Mutations in a minibinder against Bartonella henselae NrdI

The target is the protein NrdI from Bartonella henselae.

Target sequence: MGLIVYYSSATGNTEYFVSQLDQRLFKIDKKKPSMLVDEPYVLVVPTYADGEGKMAVPKAVIRFLNEDENRKLIRGVIGGGNRNFGRYYSLASKIIAEKCFVPCLYRFELRGTEEDIICVKKGLERFWKQLV

Starting binder sequence: QPPHFEPQGPPHQLNLLVQEVLKTGNFEEGLKKLEAFRKKYPDFDIQAIIEAVKAGDLALVEKRFEKMKEEYFKKELGRQ

Structure prediction before any mutation:
Amino acid sequence: MGLIVYYSSATGNTEYFVSQLDQRLFKIDKKKPSMLVDEPYVLVVPTYADGEGKMAVPKAVIRFLNEDENRKLIRGVIGGGNRNFGRYYSLASKIIAEKCFVPCLYRFELRGTEEDIICVKKGLERFWKQLV
Amino acid sequence: QPPHFEPQGPPHQLNLLVQEVLKTGNFEEGLKKLEAFRKKYPDFDIQAIIEAVKAGDLALVEKRFEKMKEEYFKKELGRQ
């Protein structure tokens, strides 16, 4: 068991997904400045389309990762998305994984399928055991 | 089932190499692998990390890698 840090928009898709993983949860709240964690975590993040339809990382997630303490503890990223964004439907997770030097562990659509939940639960179990 | 679907990019590959050095202290093997990484990705500047590995200084390797990660993050995702 480990820590999942997540951001979920008003749709609630990401919150629905992470609530089924049997992990400890830490919600990024866009209304709260300077939230901090003190242990390794996996980030679960949706991709936003901006007002011009371009993919973006949620600003609250960027603000969270600007804190050195939080950035030093990220160990992986899981991306949520919507197929209406085309093949780049989880671009935020790819960008964060690249900029934070961590793997992108998994991608899911909307609130995720039952198969997604099973796969991620098994994958996280092994992932936590491999961390030093 | 592996925890990831996509091929790992250069930043994650570099992280794995540096973490192996920090964990094992094997500077000779670490230097060999980091030099191979630099040849494969010449636009990805890791000179400061290679210098720390050559010096055999684990604390310096960690410090320089953390600084590199911070600078890399700020170029695209910095303060908004």
């Amino acid at each position: 068991m480990g820590l999942i840090v997540y951001y979920s928009s008003a749709t609630g898709n990401t919150e629905y997904f992470v609530s089924q993983l049997d992990q400890r949860l830490f919600k990024i709240d866009k209304k709260k400045p300077s939230m901090l964690v003190d242990e390794p975590y996996v980030l679960v993040v949706p991709t936003y389309a901006d007002g011009e339809g371009k993919m973006a990382v949620p600003k609250a997630v960027i603000r969270f990762l600007n804190e050195d303490e939080n950035r030093k503890l990220i160990r992986g990223v899981i991306g949520g998305g919507n197929r209406n964004f085309g093949r780049y439907y989880s671009l935020a997770s790819k960008i964060i994984a690249e900029k934070c030097f961590v793997p992108c562990l998994y991608r899911f659509e909307l609130r995720g399928t039952e198969e997604d939940i099973i796969c991620v639960k098994k994958g996280l179990e092994r992932f936590w055991k491999q961390l030093v | 089932q592996p925890p990831h679907f996509e091929p790992q990019g250069p930043p994650h590959q570099l992280n794995l190499l540096v973490q192996e050095v920090l964990k094992t202290g094997n500077f000779e093997e670490g230097l060999k692998k980091l030099e191979a990484f630099r040849k494969k990705y010449p636009d990805f500047d890791i000179q400061a990390i290679i210098e720390a590995v050559k010096a055999g200084d684990l604390a310096l390797v960690e410090k320089r890698f953390e600084k590199m990660k911070e600078e890399y993050f700020k170029k695209e995702l910095g303060r908004q």

All structures and outcomes here are computed rather than measured, with each effect judged by comparing predicted interfaces.

The first mutant changes binder glutamine 8 to phenylalanine and histidine 12 to tryptophan. Gln8, in the N-terminal loop, only grazes target Pro103 and Cys104, while His12, in helix 1, rests on target Val102 and Pro103. The mutant ranks level with the start, which remains the parent sequence. Phe8 settles against Pro103 and Trp12 keeps the histidine's partners, so the larger rings seem to cover little that is new.

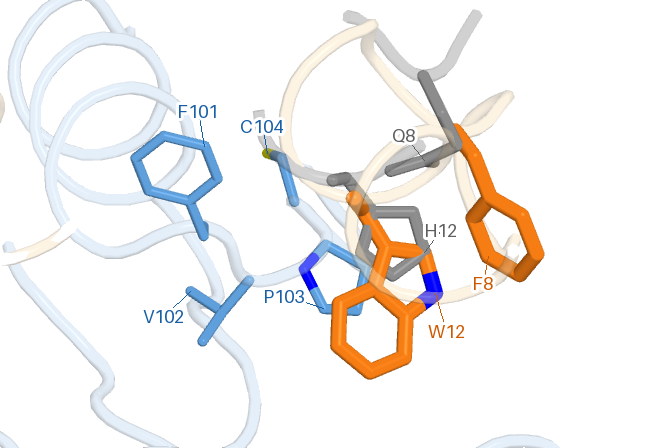
Glutamine 8 to phenylalanine and histidine 12 to tryptophan, with old side chains in gray, new ones in orange and target Phe101 to Cys104 in blue. In every panel, a dashed line is a polar contact in that particular model; the text counts only contacts that most of the models share.

Phenylalanine 44 to leucine alters a binder loop residue that lies against target Phe101. The ranking hardly moves, and the parent sequence is kept. Leu44 has no consistent contact with the target. The loss may be tolerable because other binder residues, including Phe65, Lys69 and Tyr72, also surround Phe101.

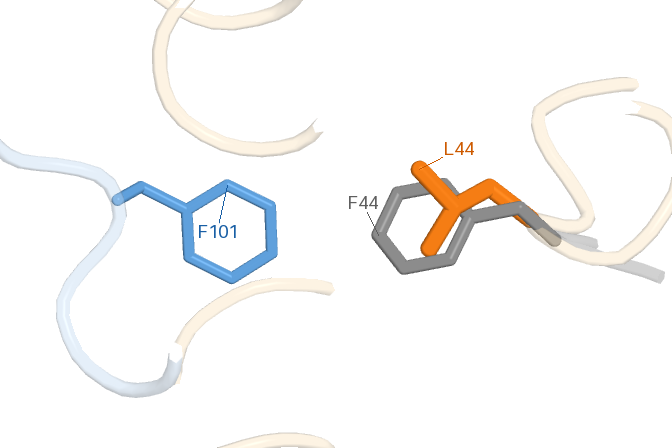
Phenylalanine 44 to leucine, beside target Phe101.

At the binder's N terminus, glutamine 1 to asparagine shortens a side chain that brushes target Cys119 and Arg126. Predicted binding is essentially unchanged, so the mutation is left behind. Asn1 makes an equally faint contact with target Glu115, suggesting that neither amide anchors this end of the chain.

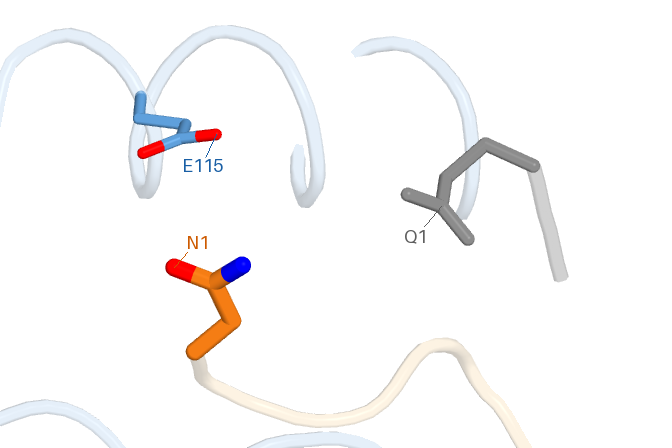
Glutamine 1 to asparagine near target Glu115, with the old binder superimposed on the new pose.

The next mutant combines proline 11 to tyrosine in helix 1 with phenylalanine 73 to tryptophan in helix 4. Pro11 touches target Glu98 and Phe101, and Phe73 sits among target Leu65, Asn66, Arg71 and Cys100. The modelled interface improves slightly, and this becomes the parent sequence. Tyr11 has the same neighbours as the proline, while Trp73 also reaches target Lys99 and hydrogen-bonds to Asn66. An indole offers both a broad face and a hydrogen-bond donor, which plausibly suits this partly polar site, but the two mutations' effects cannot be separated.

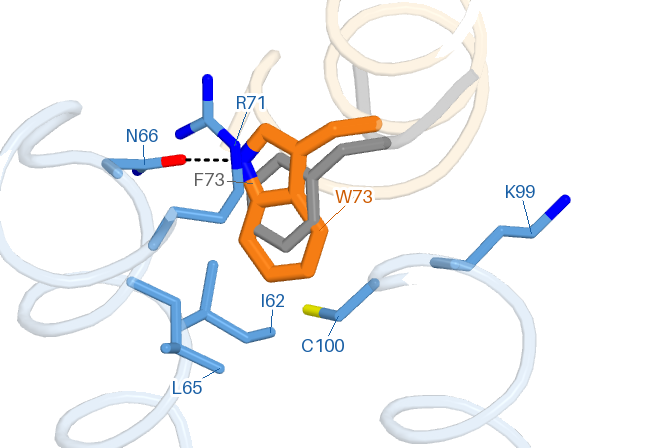
Phenylalanine 73 to tryptophan, among target Ile62, Leu65, Asn66, Arg71, Lys99 and Cys100.

Also in helix 4, glutamate 66 to tryptophan replaces a residue with no stable partner on the target. The mutant outperforms the parent sequence in silico and takes its place. Trp66 lies against target Asp68, Arg71 and Lys72. Arginine and lysine have long aliphatic stems and positive tips that both pair well with aromatic rings, so the gain probably comes from covering this charged patch. Removing an acid near Asp68 may help too.

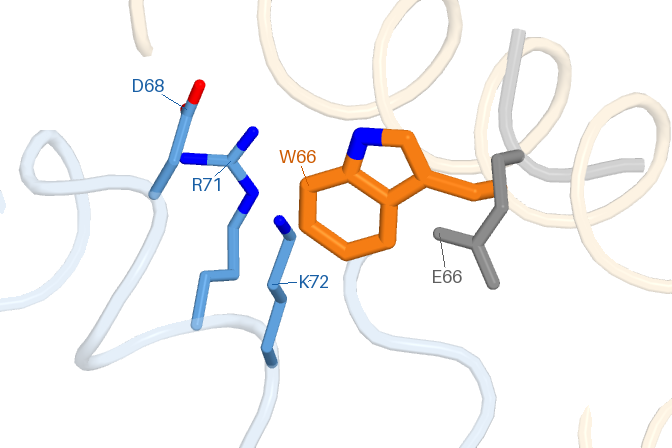
Glutamate 66 to tryptophan, with target Asp68, Arg71 and Lys72.

Glutamate 6 to isoleucine falls in the binder's N-terminal loop. Glu6 forms a salt bridge with target Arg107 in the starting model, but holds no persistent contact in the current parent sequence. This mutant ranks higher, and Ile6 is carried forward. It nestles against target Cys104, Tyr106 and Arg107, although binder Phe5 loses touch with target Leu105 and Gly123. A branched hydrocarbon is probably easier than a carboxylate to bury against this largely nonpolar stretch.

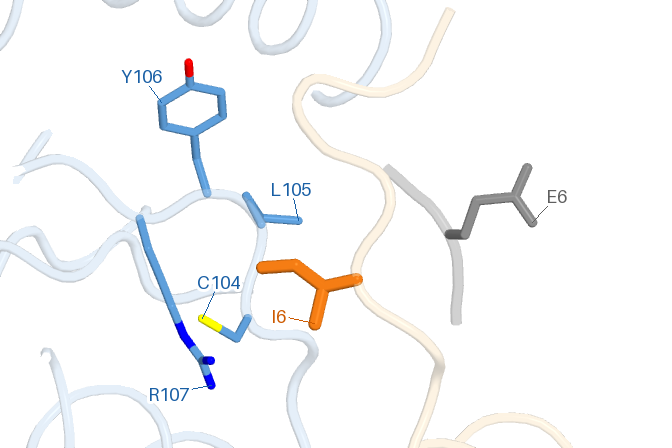
Glutamate 6 to isoleucine beside target Cys104 to Arg107, with the old binder overlaid on the new pose.

Glutamate 70 to aspartate shortens a helix 4 acid that sits close to another negative charge, target Asp68. The result is a tie, and Glu70 stays. Asp70 forms a salt bridge with target Arg71 but is still near Asp68, so the likely repulsion persists. An exposed ion pair may add little where water competes for both partners.

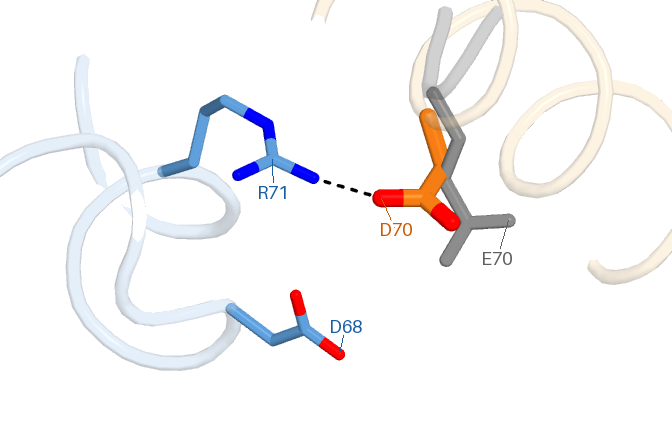
Glutamate 70 to aspartate, with target Asp68 and Arg71.

Two starting residues return together in tyrosine 11 to proline and tryptophan 66 to glutamate. Binder Tyr11 contacts target Glu98 and Phe101, and Trp66 covers target Asp68, Arg71 and Lys72. The mutant is predicted to bind more weakly and is set aside. The binder shifts, with Pro11 keeping the tyrosine's partners and Glu66 only just reaching Lys72. Losing the indole is a likely cause, given its earlier benefit alone, though the proline may contribute.

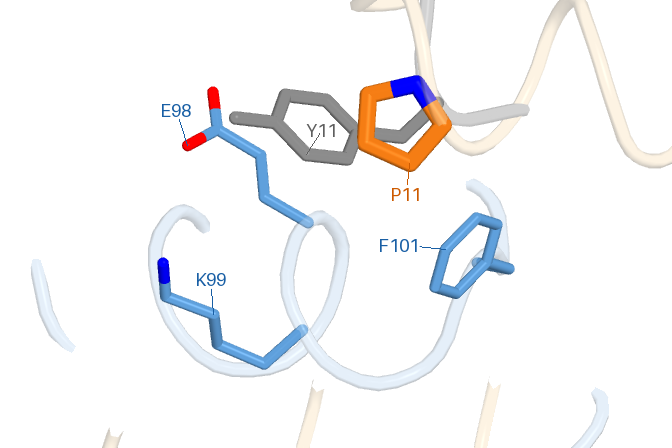
Tyrosine 11 to proline, with target Glu98, Lys99 and Phe101.

In the binder's C-terminal loop, leucine 77 to tyrosine enlarges a residue that leans on target Asn66. The modelled interface is neither better nor worse, so the parent sequence stands. Tyr77 reaches target Val57, Ile62 and Ile95, while binder Trp73 gives up target Ile62 and picks up Ile96. The two rings may be redistributing hydrophobic contact more than adding to it.

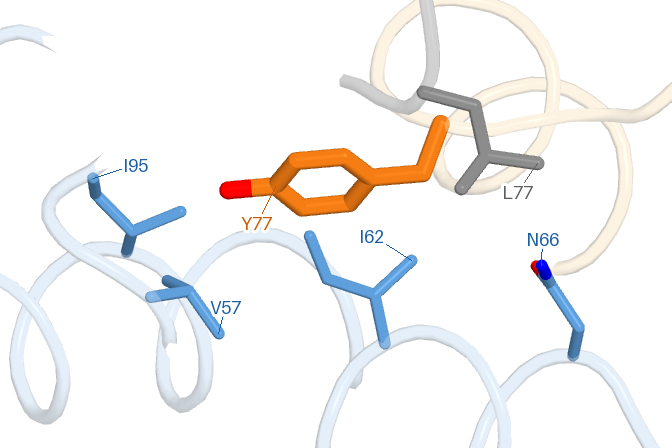
Leucine 77 to tyrosine, with target Val57, Ile62, Asn66 and Ile95.

Tyrosine 11 to methionine puts a flexible chain in place of the binder ring that meets target Glu98 and Phe101. The mutant ranks far lower and is dropped. Met11 touches the same residues, but the binder repositions, its His4 and Ile6 leaving target Tyr106 and its Trp73 leaving target Ile62. The local contacts do not explain so large a fall. Perhaps the shape of residue 11 helps set how the whole binder sits.

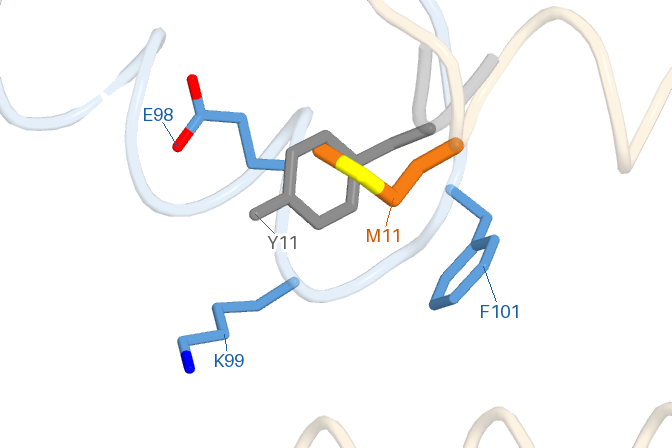
Tyrosine 11 to methionine, with target Glu98, Lys99 and Phe101.

Glutamine 1 to leucine is paired with histidine 4 to tyrosine in the N-terminal loop. Here Gln1 has no regular partner, and His4 rests on target Tyr106. The mutant performs much like the parent sequence in silico, and neither mutation is kept. Leu1 skims target Cys119 and Lys122, while Tyr4 meets target Pro103, Leu105 and Phe127 and hydrogen-bonds to Gln130. The loop may simply be exchanging one resting place for a comparable one.

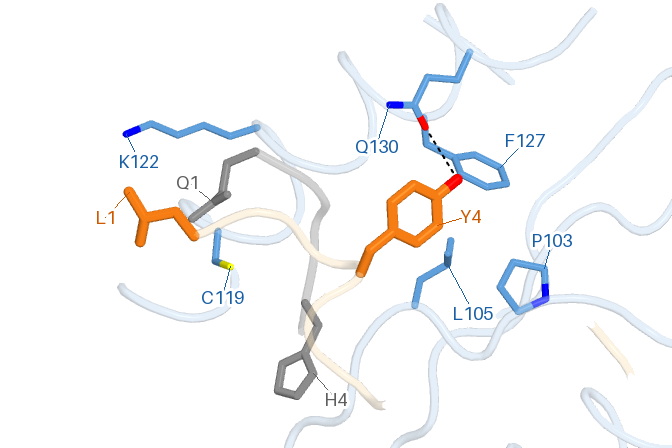
Glutamine 1 to leucine and histidine 4 to tyrosine near target Pro103, Leu105, Cys119, Lys122, Phe127 and Gln130, with the old binder overlaid on the new pose.

Histidine 12 to alanine and tryptophan 73 to phenylalanine change helices 1 and 4 at once. His12 lies on target Val102 and Pro103, while Trp73 contacts target Ile62, Leu65, Arg71, Lys99 and Cys100 and hydrogen-bonds to Asn66. The modelled interface deteriorates sharply, and the parent sequence is retained. The binder cannot be placed reliably, so there are no new contacts to read. Trimming both side chains may loosen two supports together, but neither mutation can be singled out.

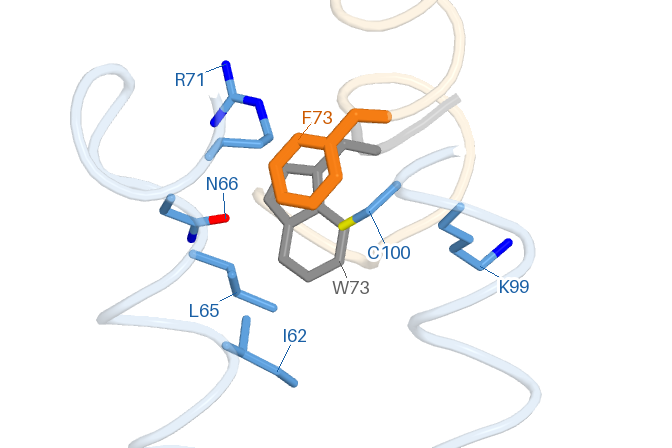
Tryptophan 73 to phenylalanine, with target Ile62, Leu65, Asn66, Arg71, Lys99 and Cys100.

Adjacent helix 1 residues change in tyrosine 11 to valine and histidine 12 to leucine. Tyr11 sits against target Glu98 and Phe101, and His12 against target Val102 and Pro103. This mutant ranks slightly higher and becomes the parent sequence. In a shifted pose, Val11 spans Phe101, Val102 and Pro103, and Leu12 touches Pro103. Binder Phe5 gains target Leu105, Tyr106 and Val120, while binder Ile6 leaves Cys104 and Tyr106. The aliphatic pair appears to suit this nonpolar target loop, and the trading of contacts may explain why the gain is small.

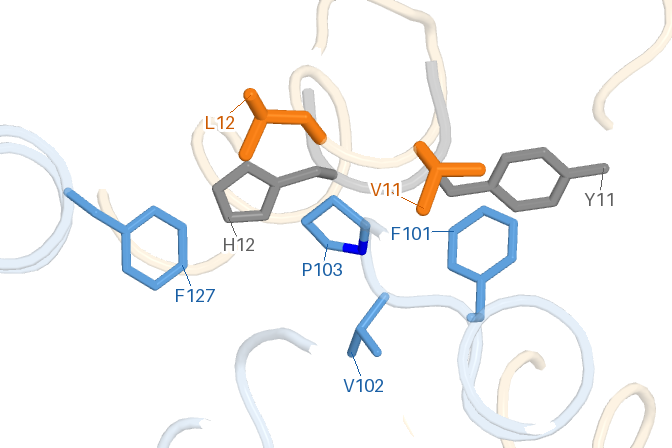
Tyrosine 11 to valine and histidine 12 to leucine near target Phe101, Val102, Pro103 and Phe127, with the old binder superimposed on the new pose.

Valine 11 to tyrosine then comes with leucine 17 to isoleucine, also in helix 1. Val11 lies along target Phe101 to Pro103, whereas Leu17 has no lasting target contact. Predicted binding is much weaker, and both mutations are discarded. No dependable pose emerges, so contacts cannot tell us whether the cause is the ring at the interface or a beta-branched residue within the helix.

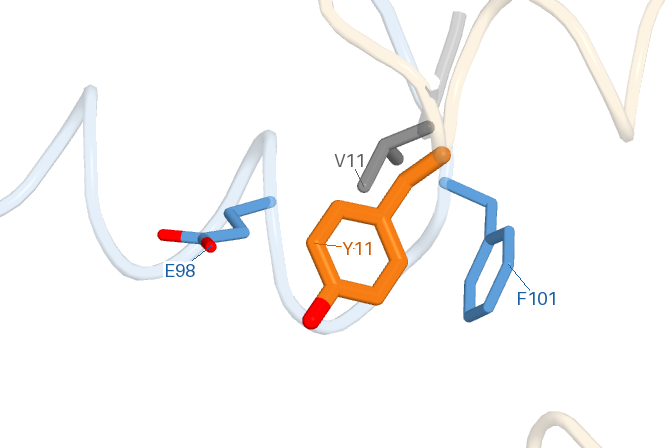
Valine 11 to tyrosine in the Ile17 mutant, near target Glu98 and Phe101, with the old binder overlaid on the new pose.

Another mutant joins histidine 4 to asparagine with valine 11 to tyrosine. Binder His4 now only brushes target Leu105 and Tyr106, and Val11 covers target Phe101 to Pro103. It underperforms by a wide margin in silico, leaving the parent sequence in place. Asn4 hydrogen-bonds to the backbone of target Cys119, and Tyr11 meets Glu98 and Phe101. The binder moves and its Phe5 comes away from target Leu105, Tyr106 and Val120, a loss that the new contacts apparently cannot repay.

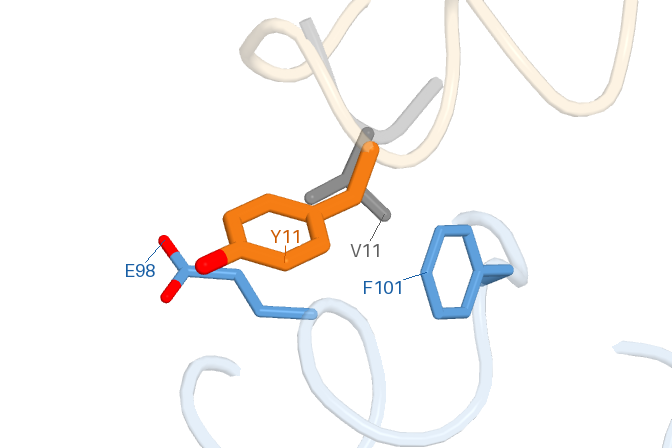
Valine 11 to tyrosine in the Asn4 mutant, near target Glu98 and Phe101, with the old binder overlaid on the new pose.

Valine 11 to tyrosine is also combined with glutamate 70 to aspartate, altering the binder's contact with target Phe101 to Pro103 and its acid near target Asp68. This mutant probably ranks lower, though the difference is uncertain, and it is not adopted. Tyr11 hydrogen-bonds to target Lys99, and Asp70 pairs with target Arg71 while staying near Asp68. The pose changes and binder Phe5 loses target Leu105, Val120 and Gly123, which may outweigh those polar gains.

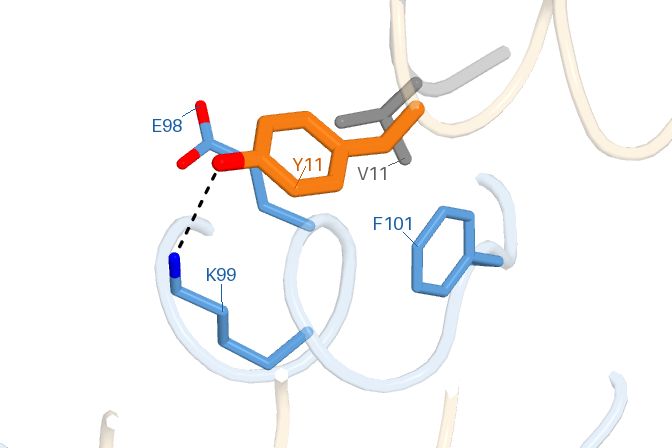
Valine 11 to tyrosine in the Asp70 mutant, near target Glu98, Lys99 and Phe101, with the old binder overlaid on the new pose.

On its own, valine 11 to tyrosine isolates the binder side chain that rests on target Phe101, Val102 and Pro103. The mutant is predicted to bind far more weakly, so Val11 stays. Tyr11 contacts Glu98 and Phe101 and hydrogen-bonds to Lys99, but the binder shifts and its Phe5 leaves target Tyr106, Val120 and Leu124. This mutation alone could therefore account for the preceding double mutants. Since tyrosine serves well beside His12 and poorly beside Leu12, positions 11 and 12 seem to set the pose jointly.

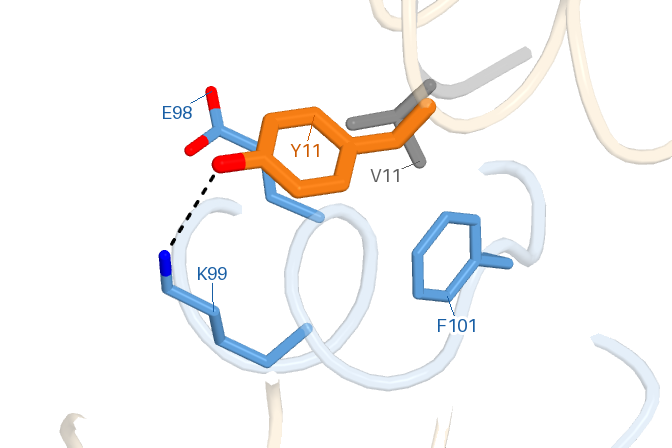
Valine 11 to tyrosine alone, near target Glu98, Lys99 and Phe101, with the old binder overlaid on the new pose.

Valine 11 to proline is accompanied by lysine 75 to glutamate. Val11 touches target Phe101 to Pro103, and Lys75, in the loop after helix 4, hydrogen-bonds through its backbone to target Lys99. The modelled interface deteriorates, and the parent sequence is unchanged. Glu75 forms a salt bridge with Lys99, Pro11 sits on Glu98 and Phe101, and in the altered pose binder Phe5 loses target Leu105, Tyr106 and Val120. The resemblance to the tyrosine mutants hints at position 11, though either mutation could contribute.

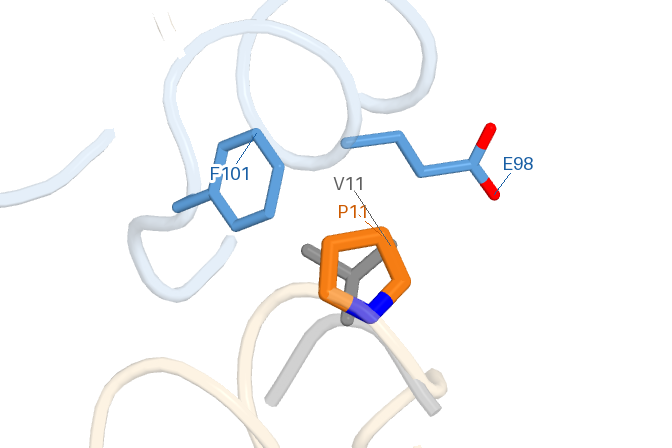
Valine 11 to proline near target Glu98 and Phe101, with the old binder superimposed on the new pose.

The best design carries glutamate 6 to isoleucine, proline 11 to valine, histidine 12 to leucine, glutamate 66 to tryptophan and phenylalanine 73 to tryptophan. It ranks far above the start, and its interface is predicted with moderate confidence.

Final binder sequence: QPPHFIPQGPVLQLNLLVQEVLKTGNFEEGLKKLEAFRKKYPDFDIQAIIEAVKAGDLALVEKRFWKMKEEYWKKELGRQ

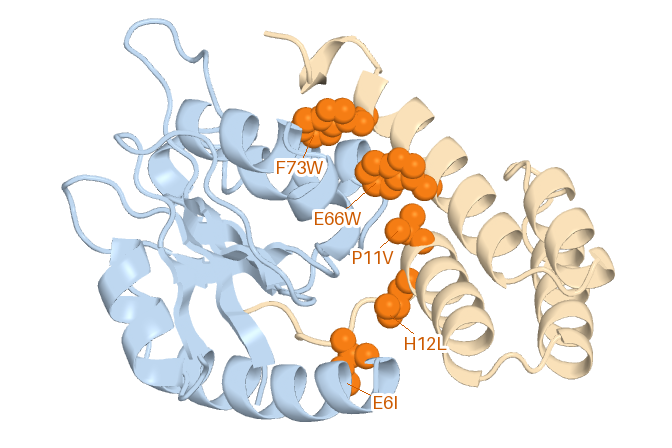
The whole final complex, with the target in pale blue, the binder in pale orange and side chains that differ from the start as orange spheres.

Against this target, the predictions favor a binder that encloses target Phe101 in mostly nonpolar side chains. Here binder Val11, Leu14, Phe44, Phe65, Met68, Lys69 and Tyr72 do so, with Asn15 hydrogen-bonding to its backbone. On helix 4, they favor tryptophan at 66, over target Asp68, Arg71 and Lys72, and probably at 73, between target Leu65, Asn66 and Lys99, though that position is never changed alone. In the N-terminal loop they prefer isoleucine to glutamate at 6, which ends up against target Arg126, and the best pose seats binder Phe5 among target Leu105, Tyr106, Val120, Gly123 and Leu124.

Binder positions 11 and 12 are best chosen together, with valine and leucine the preferred pair over target Phe101 to Pro103. The predictions disfavor Tyr11 beside Leu12, Met11 beside His12, and shrinking residues 12 and 73 together. They show little reward for the mutations tried at the chain ends, or for added salt bridges and hydrogen bonds that come at the cost of hydrophobic contact.